An arginine on one helix of the target, an anti-sigma factor antagonist, stands at the edge of a largely nonpolar patch of leucine, methionine and valine. A 68-residue minibinder meets this site with the first two of its three helices.

Target sequence: MTDPSDETIAVGRSLVARGSGEMDYVTEPVFGPQFKVLIARADRFVVLDPSAVSFCDSAGLSVLLGGGRQADASGAVLVLACVPEPLRRILEMTGADQVLRVFDTVTDAEAVFGG

Starting binder: SFFMGLARISRQLLEKLAAEPGNPEIIALSEVLVKVLEEAADETGSPEYRRIYERLKKKLDEIKAMNN

Predicted starting complex, target first:
Amino acid sequence: MTDPSDETIAVGRSLVARGSGEMDYVTEPVFGPQFKVLIARADRFVVLDPSAVSFCDSAGLSVLLGGGRQADASGAVLVLACVPEPLRRILEMTGADQVLRVFDTVTDAEAVFGG
Amino acid sequence: SFFMGLARISRQLLEKLAAEPGNPEIIALSEVLVKVLEEAADETGSPEYRRIYERLKKKLDEIKAMNN
């Protein structure tokens, strides 16, 4: 099976990651641990670009909220950019966009948190 | 703070569980938040995280028992 892939680009003391494919119960056992490793390596913030993500369910949301919590515990911040409609709906329904700040673009997020 | 955001989400889920006890989407999201809150409470030792975890977990368990 082709796993969902994350692309990591270090920009100064920050990380930008791109998620793709499905973020759901079936794929979580692979991408979840990868995401935790990514968050653990972040210095001050991580921007996740999920624009290529085609589907997200509660397992995907768990990874995102858990990642946000993990980042916060280490003094960093997880933010989202370029959020596609499937994930946007879940964030709005749960109010998770109150803890995971959402930007239109990665550049916008980097302007606020990059440095 | 991240805690305040999770507390707000938890309160909203408590209200939604009461309003839509049979809604599987709300139940699934509540299970997500219960897991996140439990991990936060365990990692930090925070009585505040523990308290909101216990409140949401209790309500979720009640709802799941009603749906049996």
């Amino acid at each position: 099976m082709t796993d969902p892939s994350d692309e990591t680009i270090a920009v100064g003391r920050s990380l930008v990651a791109r998620g793709s494919g499905e973020m759901d119960y079936v794929t979580e056992p692979v991408f979840g641990p990868q995401f935790k490793v990514l968050i653990a390596r972040a210095d001050r913030f991580v921007v996740l670009d999920p624009s290529a993500v085609s589907f997200c369910d509660s397992a995907g949301l768990s990874v995102l909220l858990g990642g946000g919590r993990q980042a916060d515990a280490s003094g960093a911040v997880l933010v989202l950019a370029c959020v596609p409609e499937p994930l946007r709906r879940i964030l709005e329904m749960t109010g998770a966009d109150q803890v995971l700040r959402v930007f239109d673009t990665v550049t916008d997020a980097e302007a606020v948190f990059g440095g | 703070s991240f805690f305040m955001g999770l507390a707000r989400i938890s309160r909203q889920l408590l209200e939604k569980l009461a309003a839509e006890p049979g809604n599987p989407e709300i139940i699934a999201l509540s299970e997500v938040l219960v897991k996140v809150l439990e991990e936060a409470a365990d990692e930090t030792g925070s009585p505040e995280y523990r308290r909101i975890y216990e409140r949401l977990k209790k309500k979720l368990d009640e709802i799941k028992a009603m749906n049996n």

All structures and binding effects here are computed predictions, not experimental findings. Each round makes swaps in the running best binder, and they carry forward only if they improve on it.

## Round 1: F2V+L6A

On binder helix 1, F2 rests against target G68, R69, D72 and V99, while L6 grazes V99. Does F2V+L6A make a better or a worse binder?

A far worse one, by prediction, with no reliable bound arrangement. Both swaps remove nonpolar bulk, so either could be responsible.

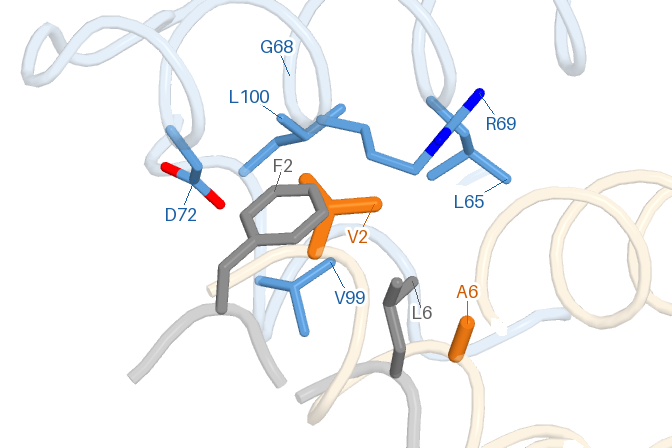
F2V+L6A near target G68, R69, D72 and V99, with old side chains gray, new ones orange and target residues blue. The close-ups each come from a single predicted structure, whose polar contacts are dashed; the text follows the consensus of the predictions, so the two can differ.

## Round 2: M66K

Binder M66, on helix 3, has no lasting target contact. What is the verdict on M66K: tighter, looser or the same?

About the same, as modelled. The lysine also stays off the target, which probably explains why.

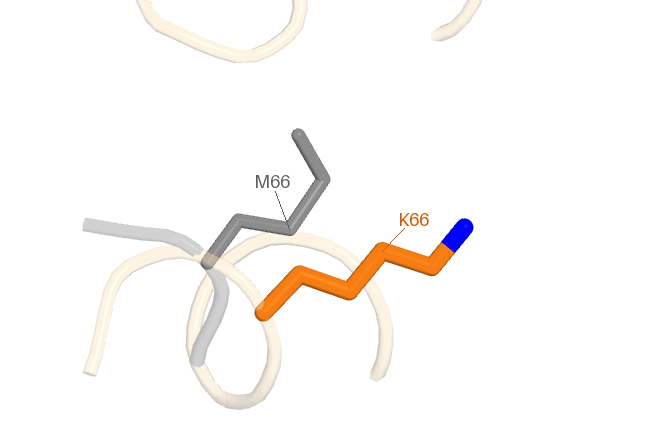
M66K, with no target residue close enough to draw.

## Round 3: I9V+A40D

Binder I9, on helix 1, touches target G95, A96 and V99; A40, on helix 2, touches target R69. Is I9V+A40D likely to harm binding?

Yes, it is predicted to be harmful. The binder's placement becomes uncertain, so contacts cannot show which swap matters.

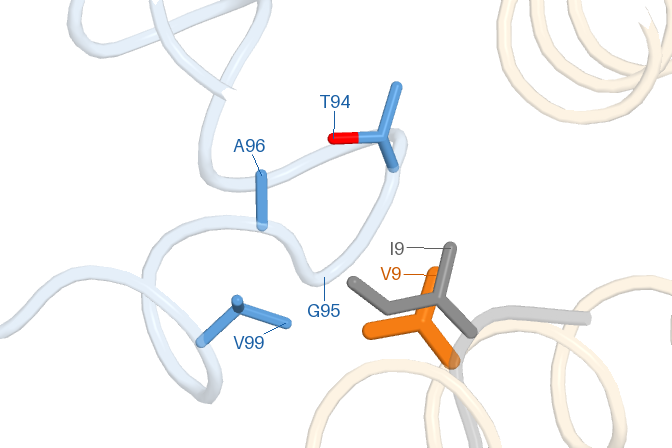
I9V near target G95, A96 and V99.

## Round 4: F2V+A40W

Binder F2 and A40 both lie against target R69. With F2V+A40W, would binding suffer?

Yes, predicted binding suffers greatly, and no convincing complex forms. Losing the phenyl ring may leave a gap, or tryptophan may crowd the arginine.

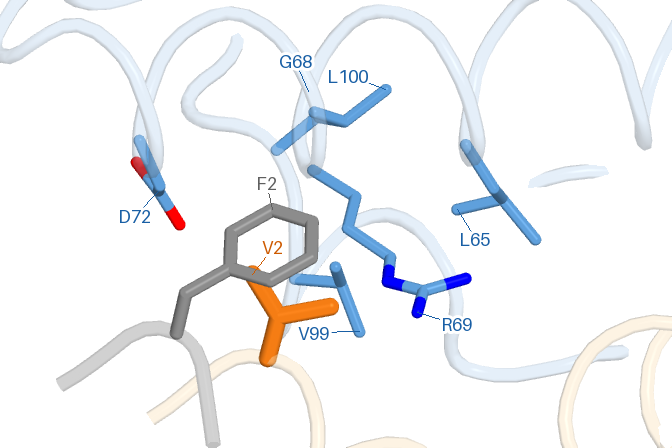
F2V beside target G68, R69, D72 and V99.

## Round 5: A28R+E43D

On binder helix 2, A28 just reaches target S58, and E43 just reaches target R69. After A28R+E43D, how well does the design bind?

About as well as before, the model suggests. Binder R28 now leans on S58 and D43 forms a salt bridge with R69, but competition from water may limit their worth.

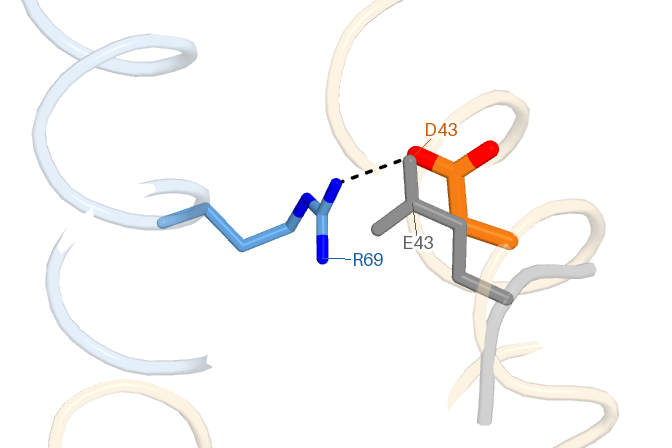
E43D beside target R69.

## Round 6: F2L+T44E

Binder F2 lies among target G68, R69, D72 and V99, while T44, on helix 2, skims R69. Is the binder better or worse with F2L+T44E?

It is predicted to be far worse, with no settled position. Leucine may be a poor substitute for a flat ring, though the new glutamate could also contribute.

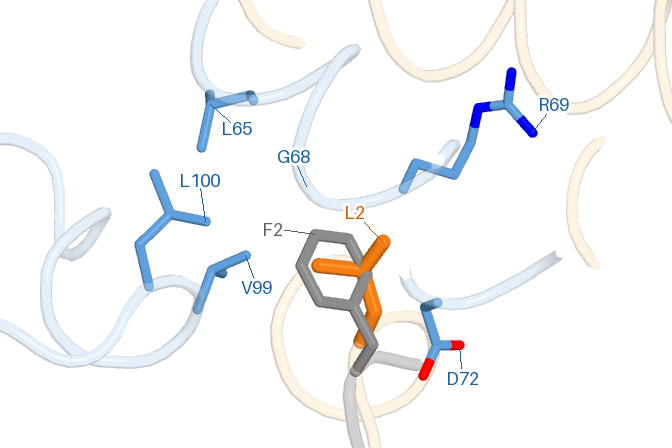
F2L near target G68, R69, D72 and V99.

## Round 7: L29F

Binder L29, on helix 2, contacts target M93 and T94. Does L29F leave binding tighter, looser or unchanged?

Tighter, by prediction, and L29F joins the running best. The ring meets target L61, L65 and T94, and binder L6 settles against target V99. The larger side chain probably fills this nonpolar patch more fully.

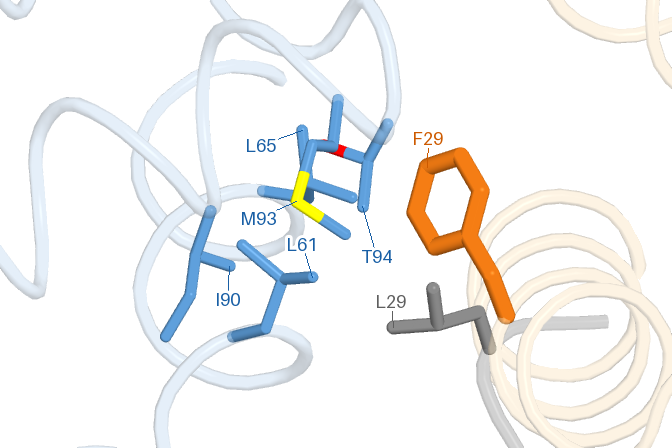
L29F among target L61, L65, I90, M93 and T94.

## Round 8: F2V+E43K

In the running best, binder E43 forms a salt bridge with target R69, which binder F2 also touches. Is F2V+E43K likely to do harm?

Yes, severe harm is predicted, and the binder cannot be placed reliably. Lysine could repel R69, but the recurring loss of F2 is also a strong suspect.

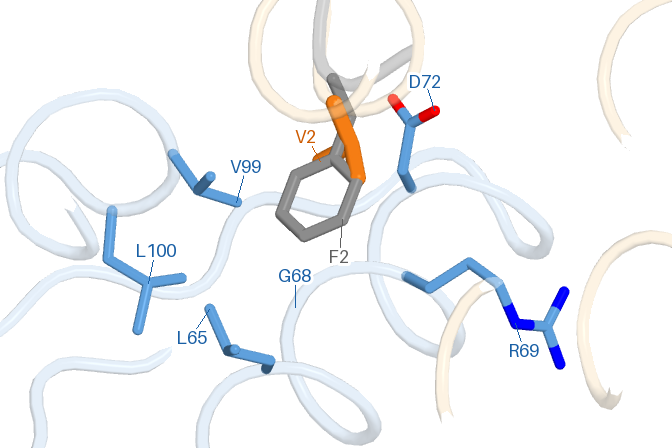
F2V with target G68, R69, D72 and V99.

## Round 9: R8K+F29L

Binder R8, on helix 1, touches and hydrogen-bonds to target Q98; F29 contacts target L61, L65 and T94. Would binding suffer under R8K+F29L?

Yes, modelled binding weakens. K8 keeps both interactions, but L29 returns to target M93 and T94, and binder L6 loses its hold on V99. Undoing round 7 is the likely cause.

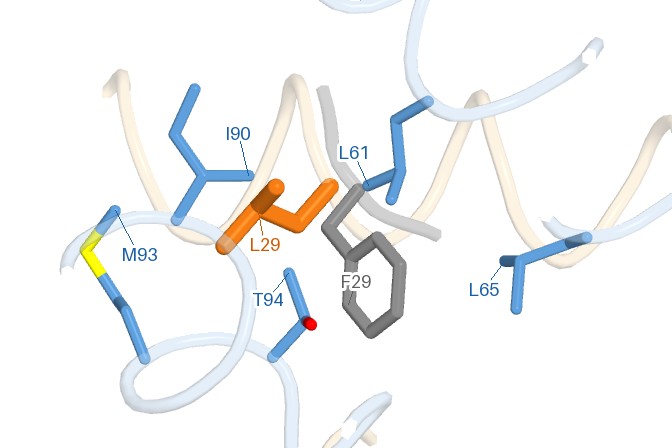
F29L among target L61, L65, M93 and T94.

## Round 10: I9A+A19K

On binder helix 1, I9 now touches target G95, Q98 and V99, while A19 has no regular partner. How does the design bind after I9A+A19K?

Better than before, as computed, and both swaps carry forward. A9 keeps only G95, and K19 stays clear. Binder Q12 gains hydrogen bonds to the backbone of target E92 and M93, and binder L13 meets target T94. A smaller residue may let the helix settle closer, although neither swap is tested alone.

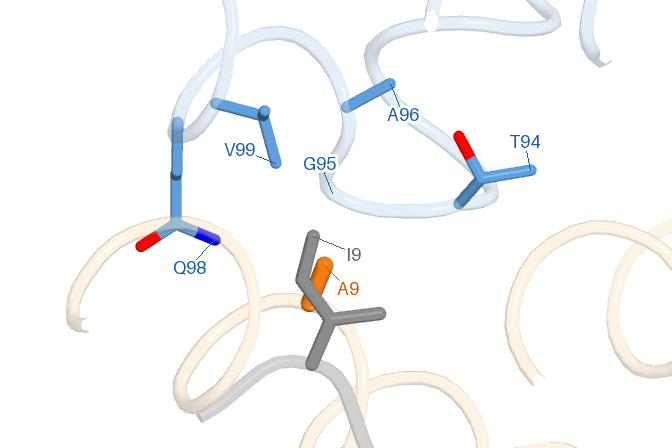
I9A near target T94, G95, Q98 and V99.

## Round 11: V32I+E39W

On binder helix 2, V32 sits against target S58, L61 and S62, and E39 touches target R69 and forms a salt bridge with it. Does V32I+E39W give a better or a worse binder?

A much worse one in the model, with no dependable fit. Isoleucine may overfill a snug spot, or tryptophan may cost a useful charge pair.

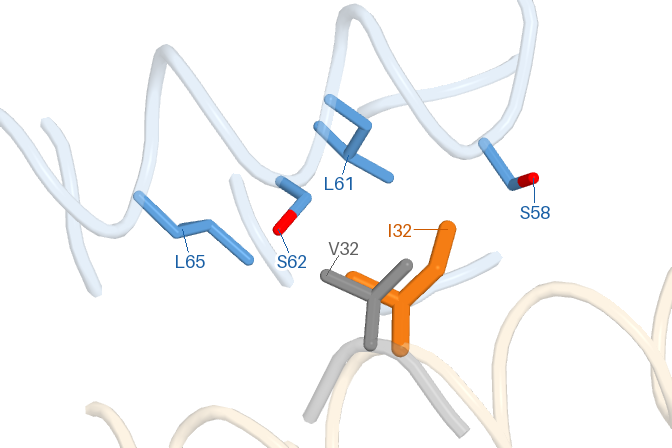
V32I near target S58, L61, S62 and L65.

## Round 12: I26L+L56A

Binder I26, on helix 2, brushes target M93; L56, on helix 3, has no stable target contact. Is binding tighter, looser or the same with I26L+L56A?

It is predicted to be tighter, so both enter the running best. L26 nestles against M93, while A56 stays off the target. Binder L33 gains target L65. Binder K16 trades packing against M93 for a hydrogen bond to its backbone, and Q12 loses both backbone bonds. A subtle reseating, from either swap, may explain the gain.

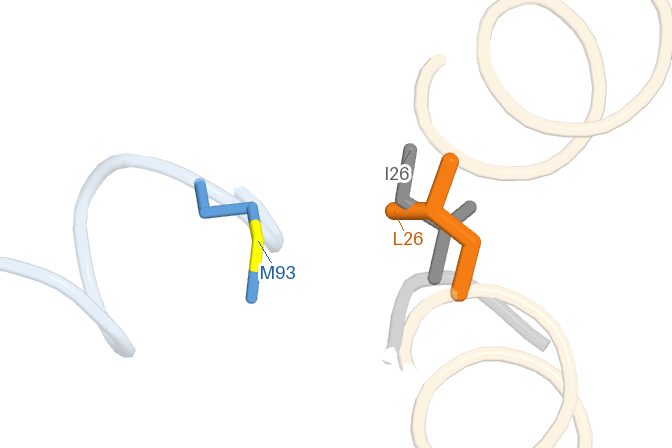
I26L beside target M93.

## Round 13: A40S+E43D

Binder A40 touches target R69, and E43 pairs with its charge. Is A40S+E43D likely to be harmful?

No, it is predicted to be neutral. Both contacts survive, presumably because serine is still small and aspartate still acidic.

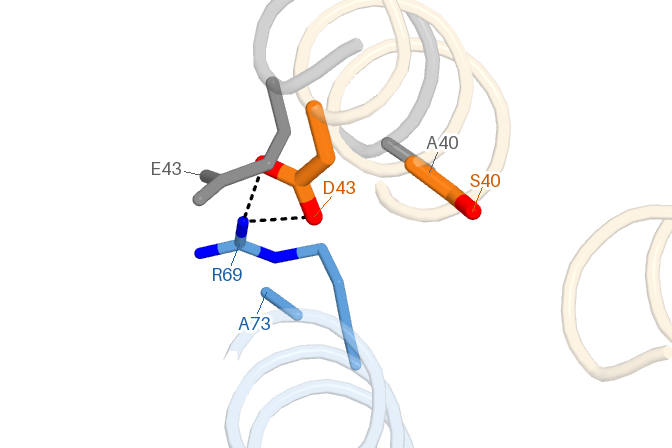
A40S+E43D near target R69 and A73.

## Round 14: G5Q+E43D

Binder G5, on helix 1, scarcely reaches target Q98 and V99, while E43 pairs with target R69. Would binding suffer with G5Q+E43D?

No, it is expected to hold steady. D43 keeps the salt bridge, and Q5 adds contact with V99 that brings no evident benefit.

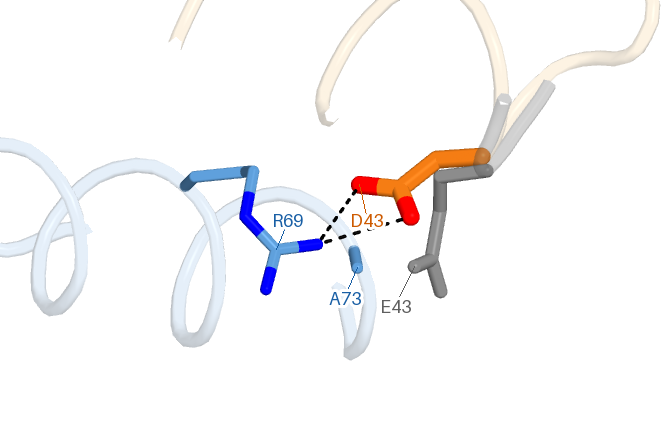
E43D near target R69 and A73.

## Round 15: R8K

Binder R8 now only grazes target Q98. After R8K alone, how well does the design bind?

Predicted binding is about as before. Lysine keeps the charge and the glancing contact, which supports blaming F29L in round 9.

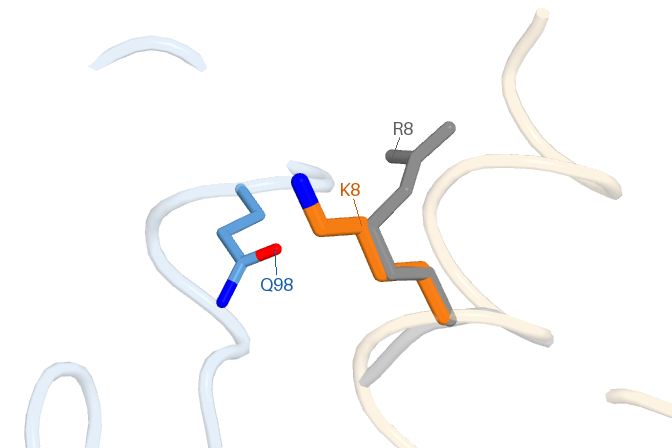
R8K beside target Q98.

## Round 16: V36I

Binder V36, on helix 2, contacts target L65 and R69. Does V36I make the binder better or worse?

Neither; it stays comparable in the model. Isoleucine keeps R69 but loses L65, so this position seems to accept either branched side chain.

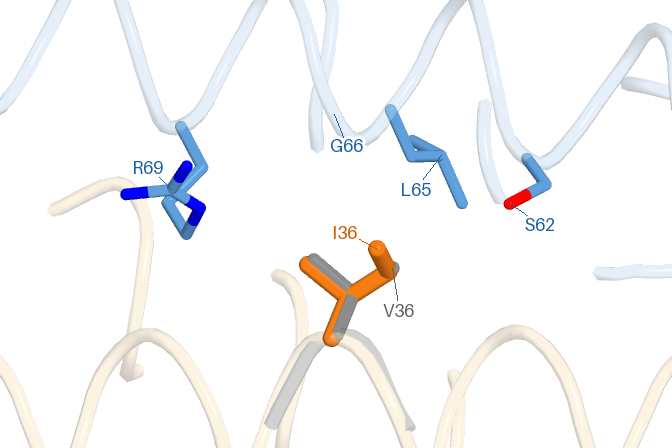
V36I near target S62, L65, G66 and R69.

## Round 17: E25Q+L33K

On binder helix 2, E25 touches target M93, and L33 touches target L65. What is the verdict on E25Q+L33K: tighter, looser or the same?

Much looser, by prediction. Q25 loses steady contact, and K33 leaves L65 to touch target T94 and hydrogen-bond to its backbone. Placing a charge in nonpolar surroundings probably costs more than that bond repays, though E25Q may share the blame.

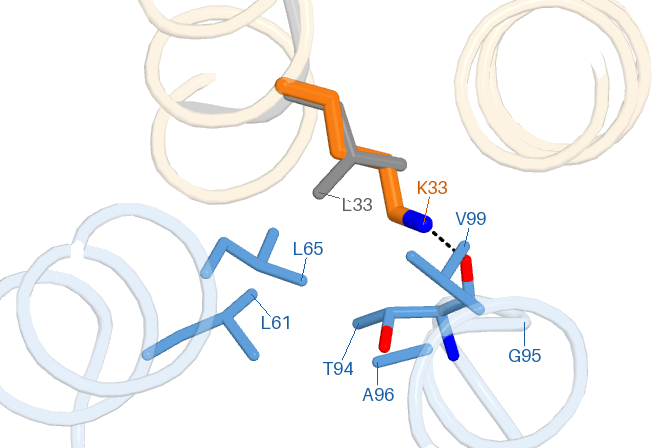
L33K among target L61, L65, T94 and V99.

## What the target wants

The best design comes from round 12. It carries I9A+A19K+I26L+L29F+L56A and is predicted to bind far better than the start.

Final binder: SFFMGLARASRQLLEKLAKEPGNPELIAFSEVLVKVLEEAADETGSPEYRRIYERAKKKLDEIKAMNN

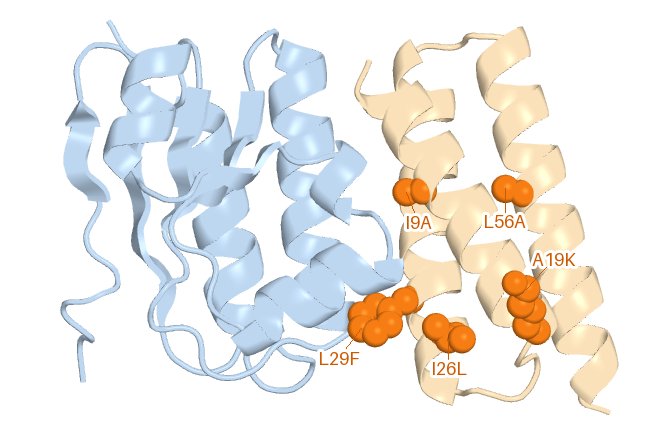
The final complex, with the target pale blue, the binder pale orange and side chains that differ from the start as orange spheres.

The predictions favor phenylalanine at binder positions 29 and 2. F29, the only improvement made by a single swap, finally contacts target D57, S58, L61, I90, M93 and T94. Every design lacking F2 fares far worse, though each also carries a second swap. Nonpolar binder L6, L13, L26, V32, L33 and V36 extend the interface, and the favored design has a small alanine at position 9 against target G95.

Among the polar contacts, binder Q12 hydrogen-bonds to target Q98, and K16 to the backbone of target M93. Acidic binder residues 39 and 43 pair with target R69, with either glutamate or aspartate serving at 43, and alanine or serine at nearby 40.

The predictions argue against shrinking either phenylalanine. Less certainly, since these swaps come in pairs, they also disfavor a charge at 33, added bulk at 32 and 39, aspartate or tryptophan at 40, and lysine at 43. An extra contact at the rim does not by itself promise tighter predicted binding.